Mutating a nanobody against a DUF488 domain-containing protein

The surface this nanobody covered, on a DUF488 domain-containing protein from the TACK group, was made largely of loops, with two phenylalanines beside a polar patch of glutamate, histidine and arginine. All structures and binding changes described here came from computer prediction, and none was measured experimentally.

Target sequence: MAQLFFEGEPDFFTIGYSGRSISNLISTLKNYGVTLVVDVRRFPTSKVEDFKRENLRLHLEENGIKYLWLGDKLGGFRSGGYRKYVESEEFNEGISRLVELSKSEVVCILCLERKPKHCHRRFIAEALENMGFKVYHIV

Starting nanobody: EVQLVESGGGLVQPGGSLRLSCAASGGISSSAWMGWFRQAPGKEREFVAAIHWSAGDAAYADSVKGRFTISADNSKNTAYLQMNSLKPEDTAVYYCAKDDPDGPPDWGQGTLVTVSS

The predicted pose of the binder on its target:
């Protein structure tokens, strides 16, 4: 069920999985009512098996949370730097996709780093906030 | 400011191997990605491989999977790209890069790899 959004409620969540077990990640996402995880890792792999793209997807889906990888549009490590990349057509297409998904889902943006200041997701959050959306960083 | 110095490029026959090194002159953030891009003449610079500095997660372009291996030695501030089973289409200038969420990536000067019979 999409939660009734009040003025002041987040339109988007973000989360980093570093230092979390898969069970902790899932329980945390459920506590915030997340229905869709959008994985923005350019490289959706990990030495921790549970966080490899396919395993992460299966874990989430087994717990009623949808999964989508958008690292192709929103992933980091861009040759001109991510701050410049936010001006690109590709980035704006990714943002538009997030906005569309948020109309029917409680979206949480996922990457590795626990804190947003260490992760390109802070730029994604800034872009959404500049459009008037509220973003909450689950730390 | 971090300076990146590539080495290990050269001329090699198809099927051969080379190992590229990228030595960094300063501290590398635990949240940074280190990686390699390449640029053939008249082409755009394309992603090759990357490694997360602290976590060690590695990723590869489809064109090099199974042939190239990226690694890092944090104690030497150095990333490595082991290139095996080289093909003529791997011919390019290879650039080491350090991703920085706060600014433009640091780039090395490039090292030329030529794969020719």
């Amino acid at each position: 069920m999409a939660q009734l959004f009040f003025e002041g409620e987040p339109d988007f969540f973000t989360i980093g999985y570093s230092g979390r077990s898969i069970s902790n990640l899932i329980s945390t996402l459920k506590n915030y009512g997340v229905t869709l995880v959008v994985d923005v890792r350019r490289f959706p792999t990990s030495k921790v098996e549970d966080f490899k793209r396919e395993n992460l997807r299966l874990h989430l889906e087994e717990n009623g949370i949808k999964y989508l990888w958008l690292g192709d549009k929103l992933g980091g490590f861009r040759s001109g730097g991510y701050r410049k990349y936010v001006e690109s057509e590709e980035f704006n297409e990714g943002i538009s996709r997030l906005v569309e998904l948020s109309k029917s889902e409680v979206v949480c943006i996922l990457c590795l780093e626990r804190k947003p200041k260490h992760c390109h997701r802070r730029f994604i959050a800034e872009a959404l906030e500049n459009m008037g959306f509220k973003v909450y960083h689950i730390v | 400011e971090v300076q990146l110095v590539e080495s290990g490029g050269g001329l090699v026959q198809p099927g051969g191997s080379l190992r590229l090194s990228c030595a960094a002159s300063g501290g590398i953030s635990s949240s940074a990605w280190m990686g390699w891009f390449r640029q053939a003449p008249g082409k755009e610079r394309e992603f090759v491989a990357a490694i997360h500095w602290s976590a060690g997660d590695a990723a590869y372009a489809d064109s090099v999977k199974g042939r190239f291996t990226i690694s890092a030695d944090n104690s030497k501030n150095t990333a490595y790209l082991q290139m095996n089973s080289l093909k003529p289409e791997d011919t390019a200038v290879y650039y080491c890069a350090k991703d920085d969420p706060d600014g433009p990536p640091d780039w090395g000067q490039g090292t030329l790899v030529t794969v020719s019979s």

Residues are numbered sequentially along each chain, not by an antibody scheme. Each design was compared with the parent sequence, meaning the best one up to that point.

Design 1. S31H, in CDR1, had a positive predicted effect. The serine had rested against target H118. Histidine kept that contact and also packed against and hydrogen bonded to target E113, probably because its longer, polar side chain could reach the carboxylate. Binder P101 also settled against target H118 and C119. This became the parent sequence.

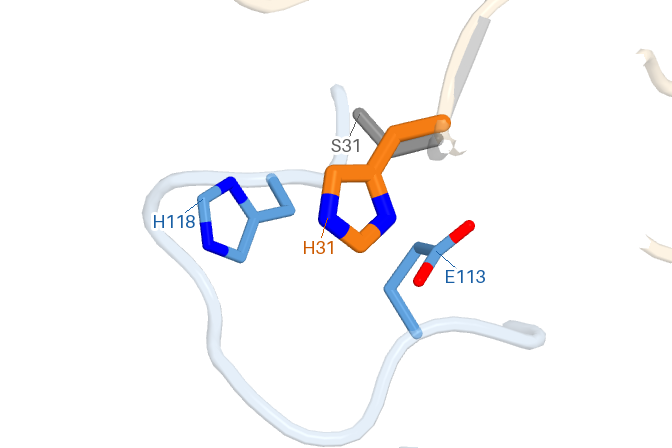
S31H with target E113 and H118, showing the old side chain in gray, the new one in orange and target residues in blue. Each close-up shows one of several predicted models, with close polar atoms joined by dashes; a bond that most other predictions lack is treated as absent in the text.

Design 2. A59V, in CDR2, was expected to give a weaker binder. The alanine had sat against target F43. A branched side chain may have crowded that ring, but the variant could not be placed on the target with confidence, so this remained a guess.

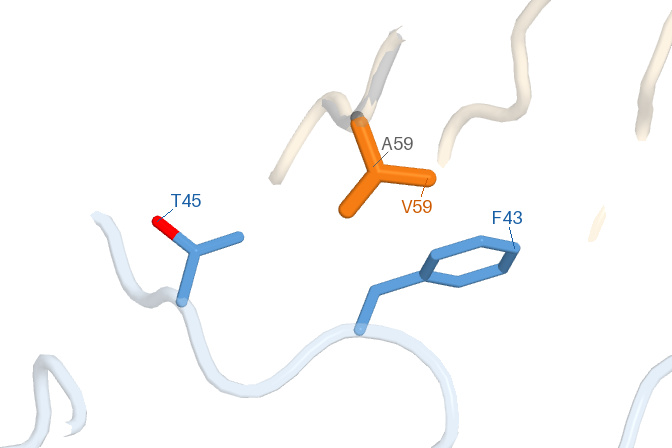
A59V laid onto the parent's pose, with target F43 and T45.

Design 3. For A59S the predicted effect was negative. Serine still touched target F43, while binder P101 lost its contact with target C119. Taken with the valine result, this suggested that the spot beside the ring suited something both small and nonpolar, so alanine stayed.

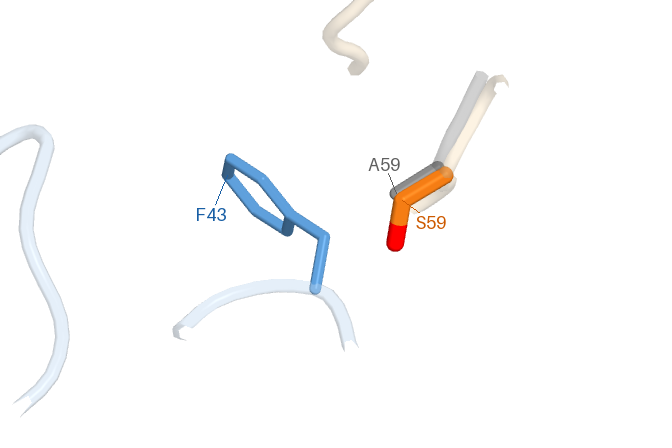
A59S with target F43.

Design 4. H52V, in CDR2, came out as a weaker predicted binder. Histidine had packed against target L112 and hydrogen bonded to E113, whereas the shorter, nonpolar valine made no consistent contact. Binder H31 also lost its bond to target E113, and both H31 and P101 came away from target H118. H52 seemed to support this whole corner of the interface.

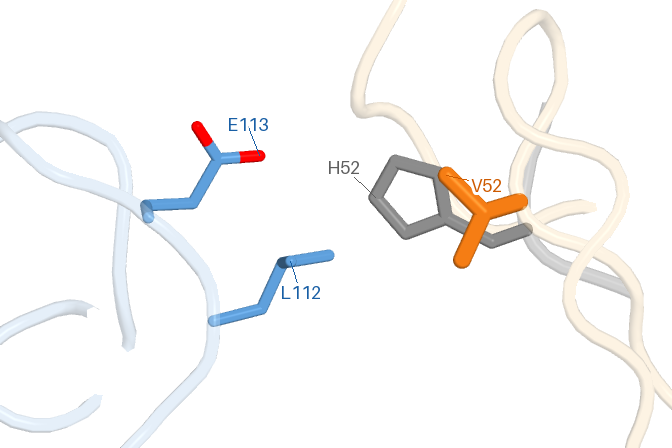
H52V with target L112 and E113.

Design 5. D102G, in CDR3, left predicted binding about the same. The aspartate had formed a salt bridge with target R122 in the starting model, but in the parent it only grazed K117, H118 and R122. Glycine was similarly loose near target R83, R122 and F123, so there was apparently little to lose. The parent was kept.

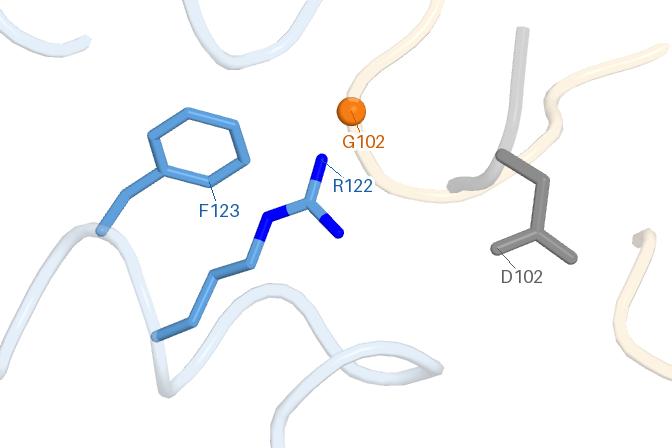
D102G with target R122 and F123, the old binder laid onto the new pose.

Design 6. The predicted effect of G56P, in CDR2, was negative. Proline packed against target K47, which glycine had only brushed, and the backbone of binder D102 gained a hydrogen bond to target R83. These added contacts did not explain the result. Possibly the loop needed a backbone shape that glycine allows and proline restricts.

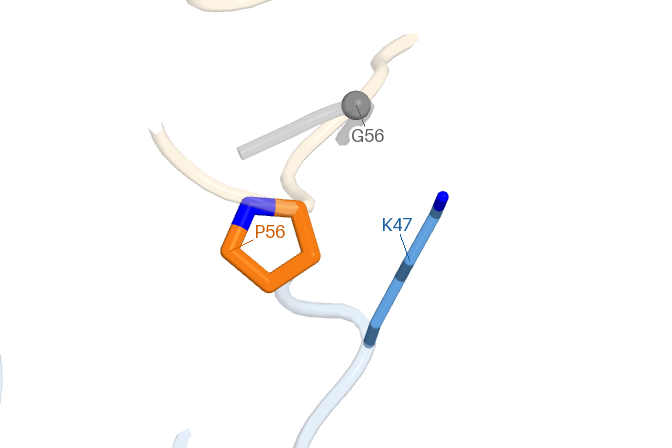
G56P with target K47.

Design 7. G35I/G56R was expected to be a weaker binder. In CDR1, isoleucine turned a marginal contact with target F77 into real packing, while the arginine, like the glycine before it, hardly reached target K47. Binder W33 left target F43 and hydrogen bonded to E113, which binder H31 no longer touched. Added bulk may have disturbed the aromatic contacts, but neither mutation was tried alone.

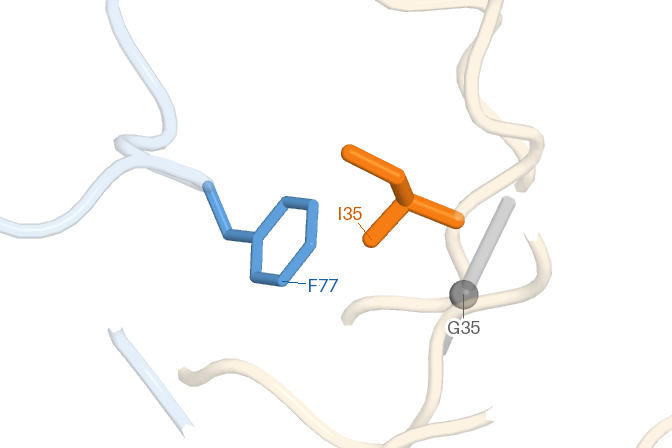
G35I with target F77.

Design 8. With D102A, the predicted effect was essentially neutral. Alanine just skimmed target R122, much as the aspartate had. Together with the glycine variant, this implied that the negative charge contributed little in this parent, which again stayed in place.

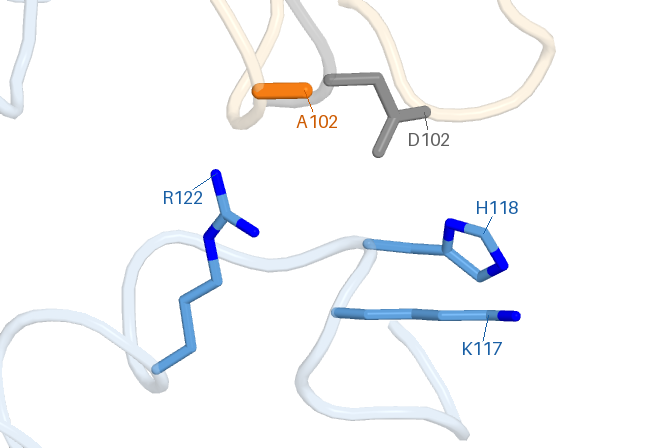
D102A with target K117, H118 and R122.

Design 9. P105W, in CDR3, had a large positive predicted effect. Proline had covered only target G80 and G81, but tryptophan lay along the whole stretch from F77 to G81. A glycine-rich loop leaves its backbone exposed, and the broad, flat indole probably fitted that surface well. Binder D102 gained contact with target H118, while binder A97 and P101 lost target F77 and C119, respectively. S31H/P105W became the parent sequence.

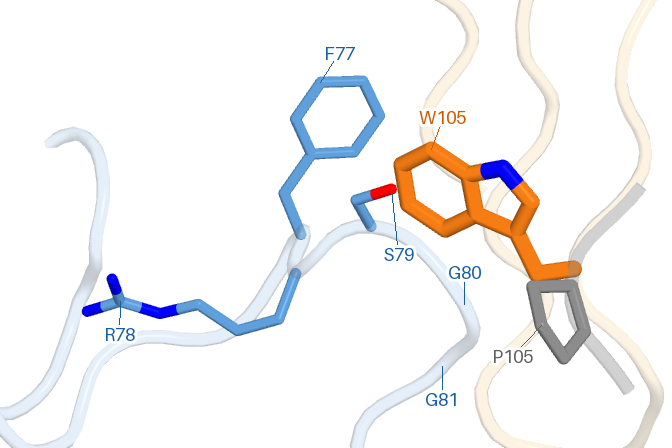
P105W with target F77, R78, S79, G80 and G81.

Design 10. D57G/D99L was expected to be a much weaker binder. In CDR2, D57 had packed against target T45 and S46 and hydrogen bonded to the K47 backbone, and glycine retained only a faint touch on K47. In CDR3, leucine still packed against target F77 but could not replace the hydrogen bond from D99 to that residue's backbone. The backbone of binder P101 also lost its bond to target R122. Either mutation, or both, could have been responsible.

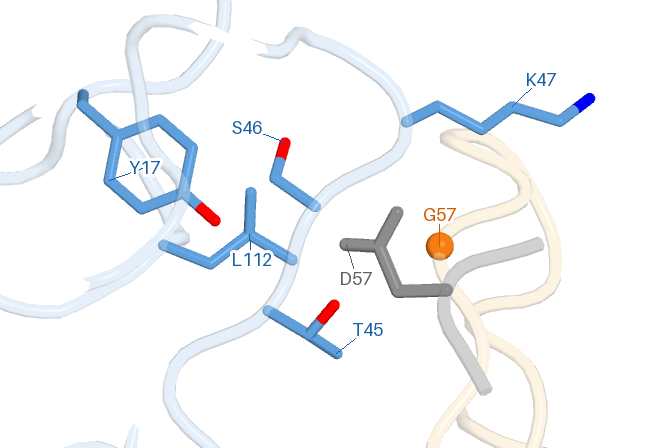
D57G with target Y17, T45, S46, K47 and L112.

Design 11. For H52W, the predicted effect was strongly negative. Tryptophan kept both the packing on target L112 and the hydrogen bond to E113, so its own contacts offered no explanation. However, binder D57 slipped off target T45, and binder D102 off H118, hinting that the larger ring shifted the fit. With valine also disfavored, the site appeared to need histidine's size as well as its polarity.

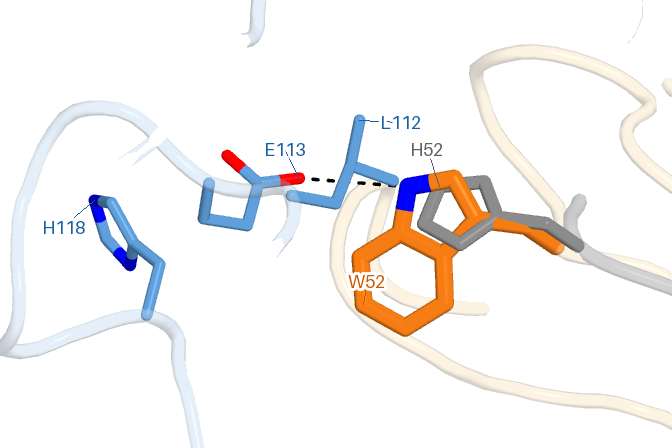
H52W with target L112, E113 and H118.

Design 12. G56I gave a much weaker predicted binder. Isoleucine, like glycine, scarcely met target K47. The backbone of neighboring binder A55 gained a hydrogen bond to K47, but binder D57 lost target T45 and binder H31 lost its bond to E113. Every design replacing G56 had now fallen short, consistent with a role for glycine in shaping CDR2.

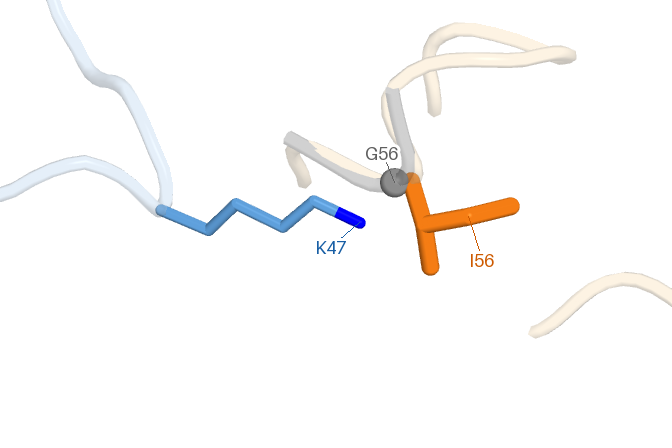
G56I with target K47.

Design 13. D99S had a large negative predicted effect. Serine still packed against target F77 but lost the hydrogen bond to its backbone, as leucine had. New bonds from binder D102 to target R122 and from binder W105 to the target R78 backbone did not compensate, and contacts with target T45 and H118 were lost. This single mutation suggested that the aspartate's bond anchored CDR3.

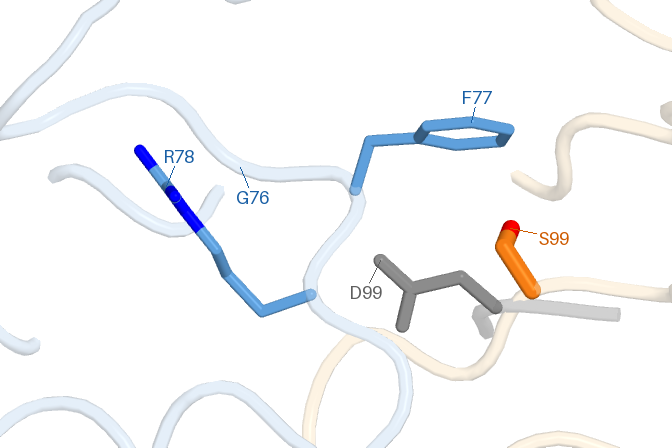
D99S with target G76, F77 and R78.

Design 14. W105S was expected to bind far more weakly. Where tryptophan had spanned target F77 through G81, serine made only a glancing contact with G81. Binder A97 and P101 regained target F77 and C119, as in the proline version, so those contacts seemed a poor substitute for covering the loop.

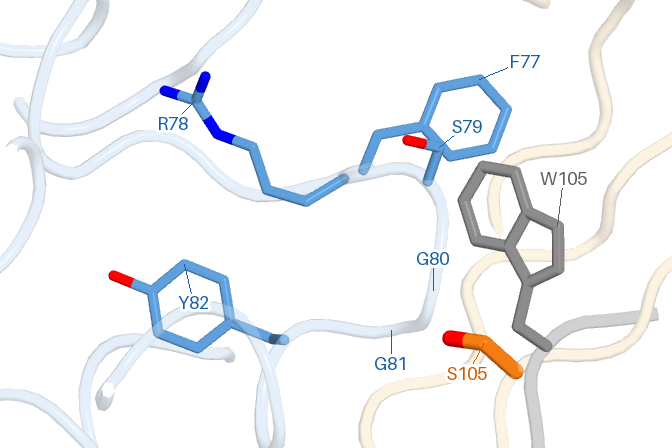
W105S with target F77, R78, S79, G80, G81 and Y82.

Design 15. D57S/P101Q was expected to be a stronger binder. Serine kept the packing on target T45 and S46 but gave up the bond to the K47 backbone. In CDR3, glutamine preserved proline's backbone bond to target R122 and traded packing on H118 for hydrogen bonds to E113 and the H120 backbone, which a proline side chain cannot make. Binder D102 gained backbone bonds with target Y82 and R83 and a salt bridge to R83, while binder H31 let go of target E113. The new polar network was a plausible cause, but the two mutations were not separated. Both were carried forward.

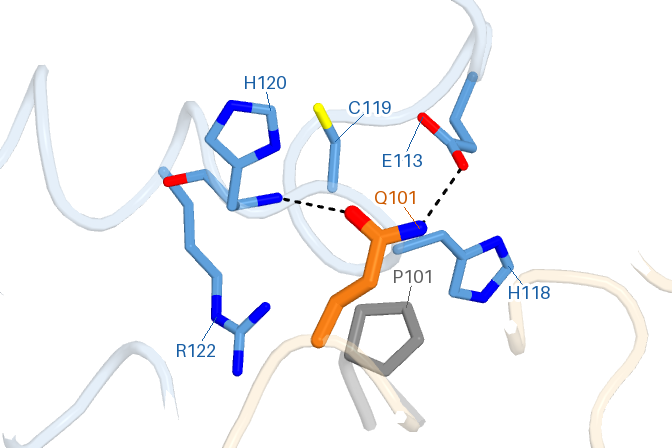
P101Q with target E113, H118, C119, H120 and R122.

The best design overall was S31H/D57S/P101Q/P105W. It was expected to be a much stronger binder than the starting nanobody, and its interface was modelled with confidence.

Final nanobody: EVQLVESGGGLVQPGGSLRLSCAASGGISSHAWMGWFRQAPGKEREFVAAIHWSAGSAAYADSVKGRFTISADNSKNTAYLQMNSLKPEDTAVYYCAKDDQDGPWDWGQGTLVTVSS

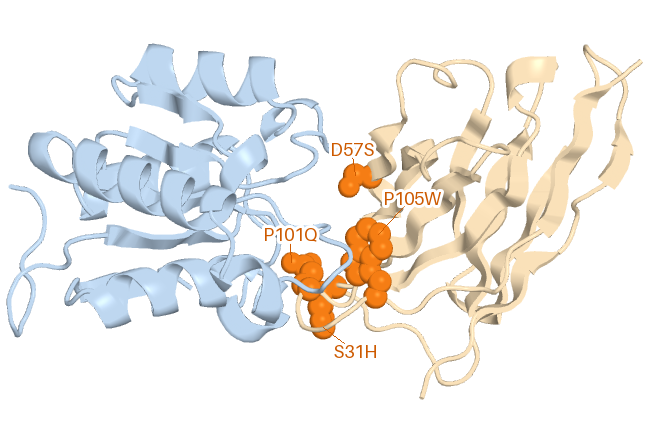
The final complex, with the target in pale blue, the binder in pale orange and side chains that differ from the start as orange spheres.

For this target, the predictions favored a nonpolar core around its F43 and F77, supplied by binder W33, F37, F47, A50 and a small A59. They favored a broad aromatic side chain at binder 105 along the target loop beginning at F77, and an aspartate at 99 bonded to the F77 backbone. The polar patch from target E113 to R122 suited histidines at binder 31 and 52. Glutamine at 101 was favored together with serine at 57, which preserved contact with target T45 and S46. Binder 102 tolerated losing its charge in an earlier parent, but that was not retested once it bridged target R83 and R122. The changes to avoid, by these predictions, were replacing G56 or D99, shrinking W105, making A59 bulkier or polar, and swapping H52 for a short nonpolar residue or a larger ring.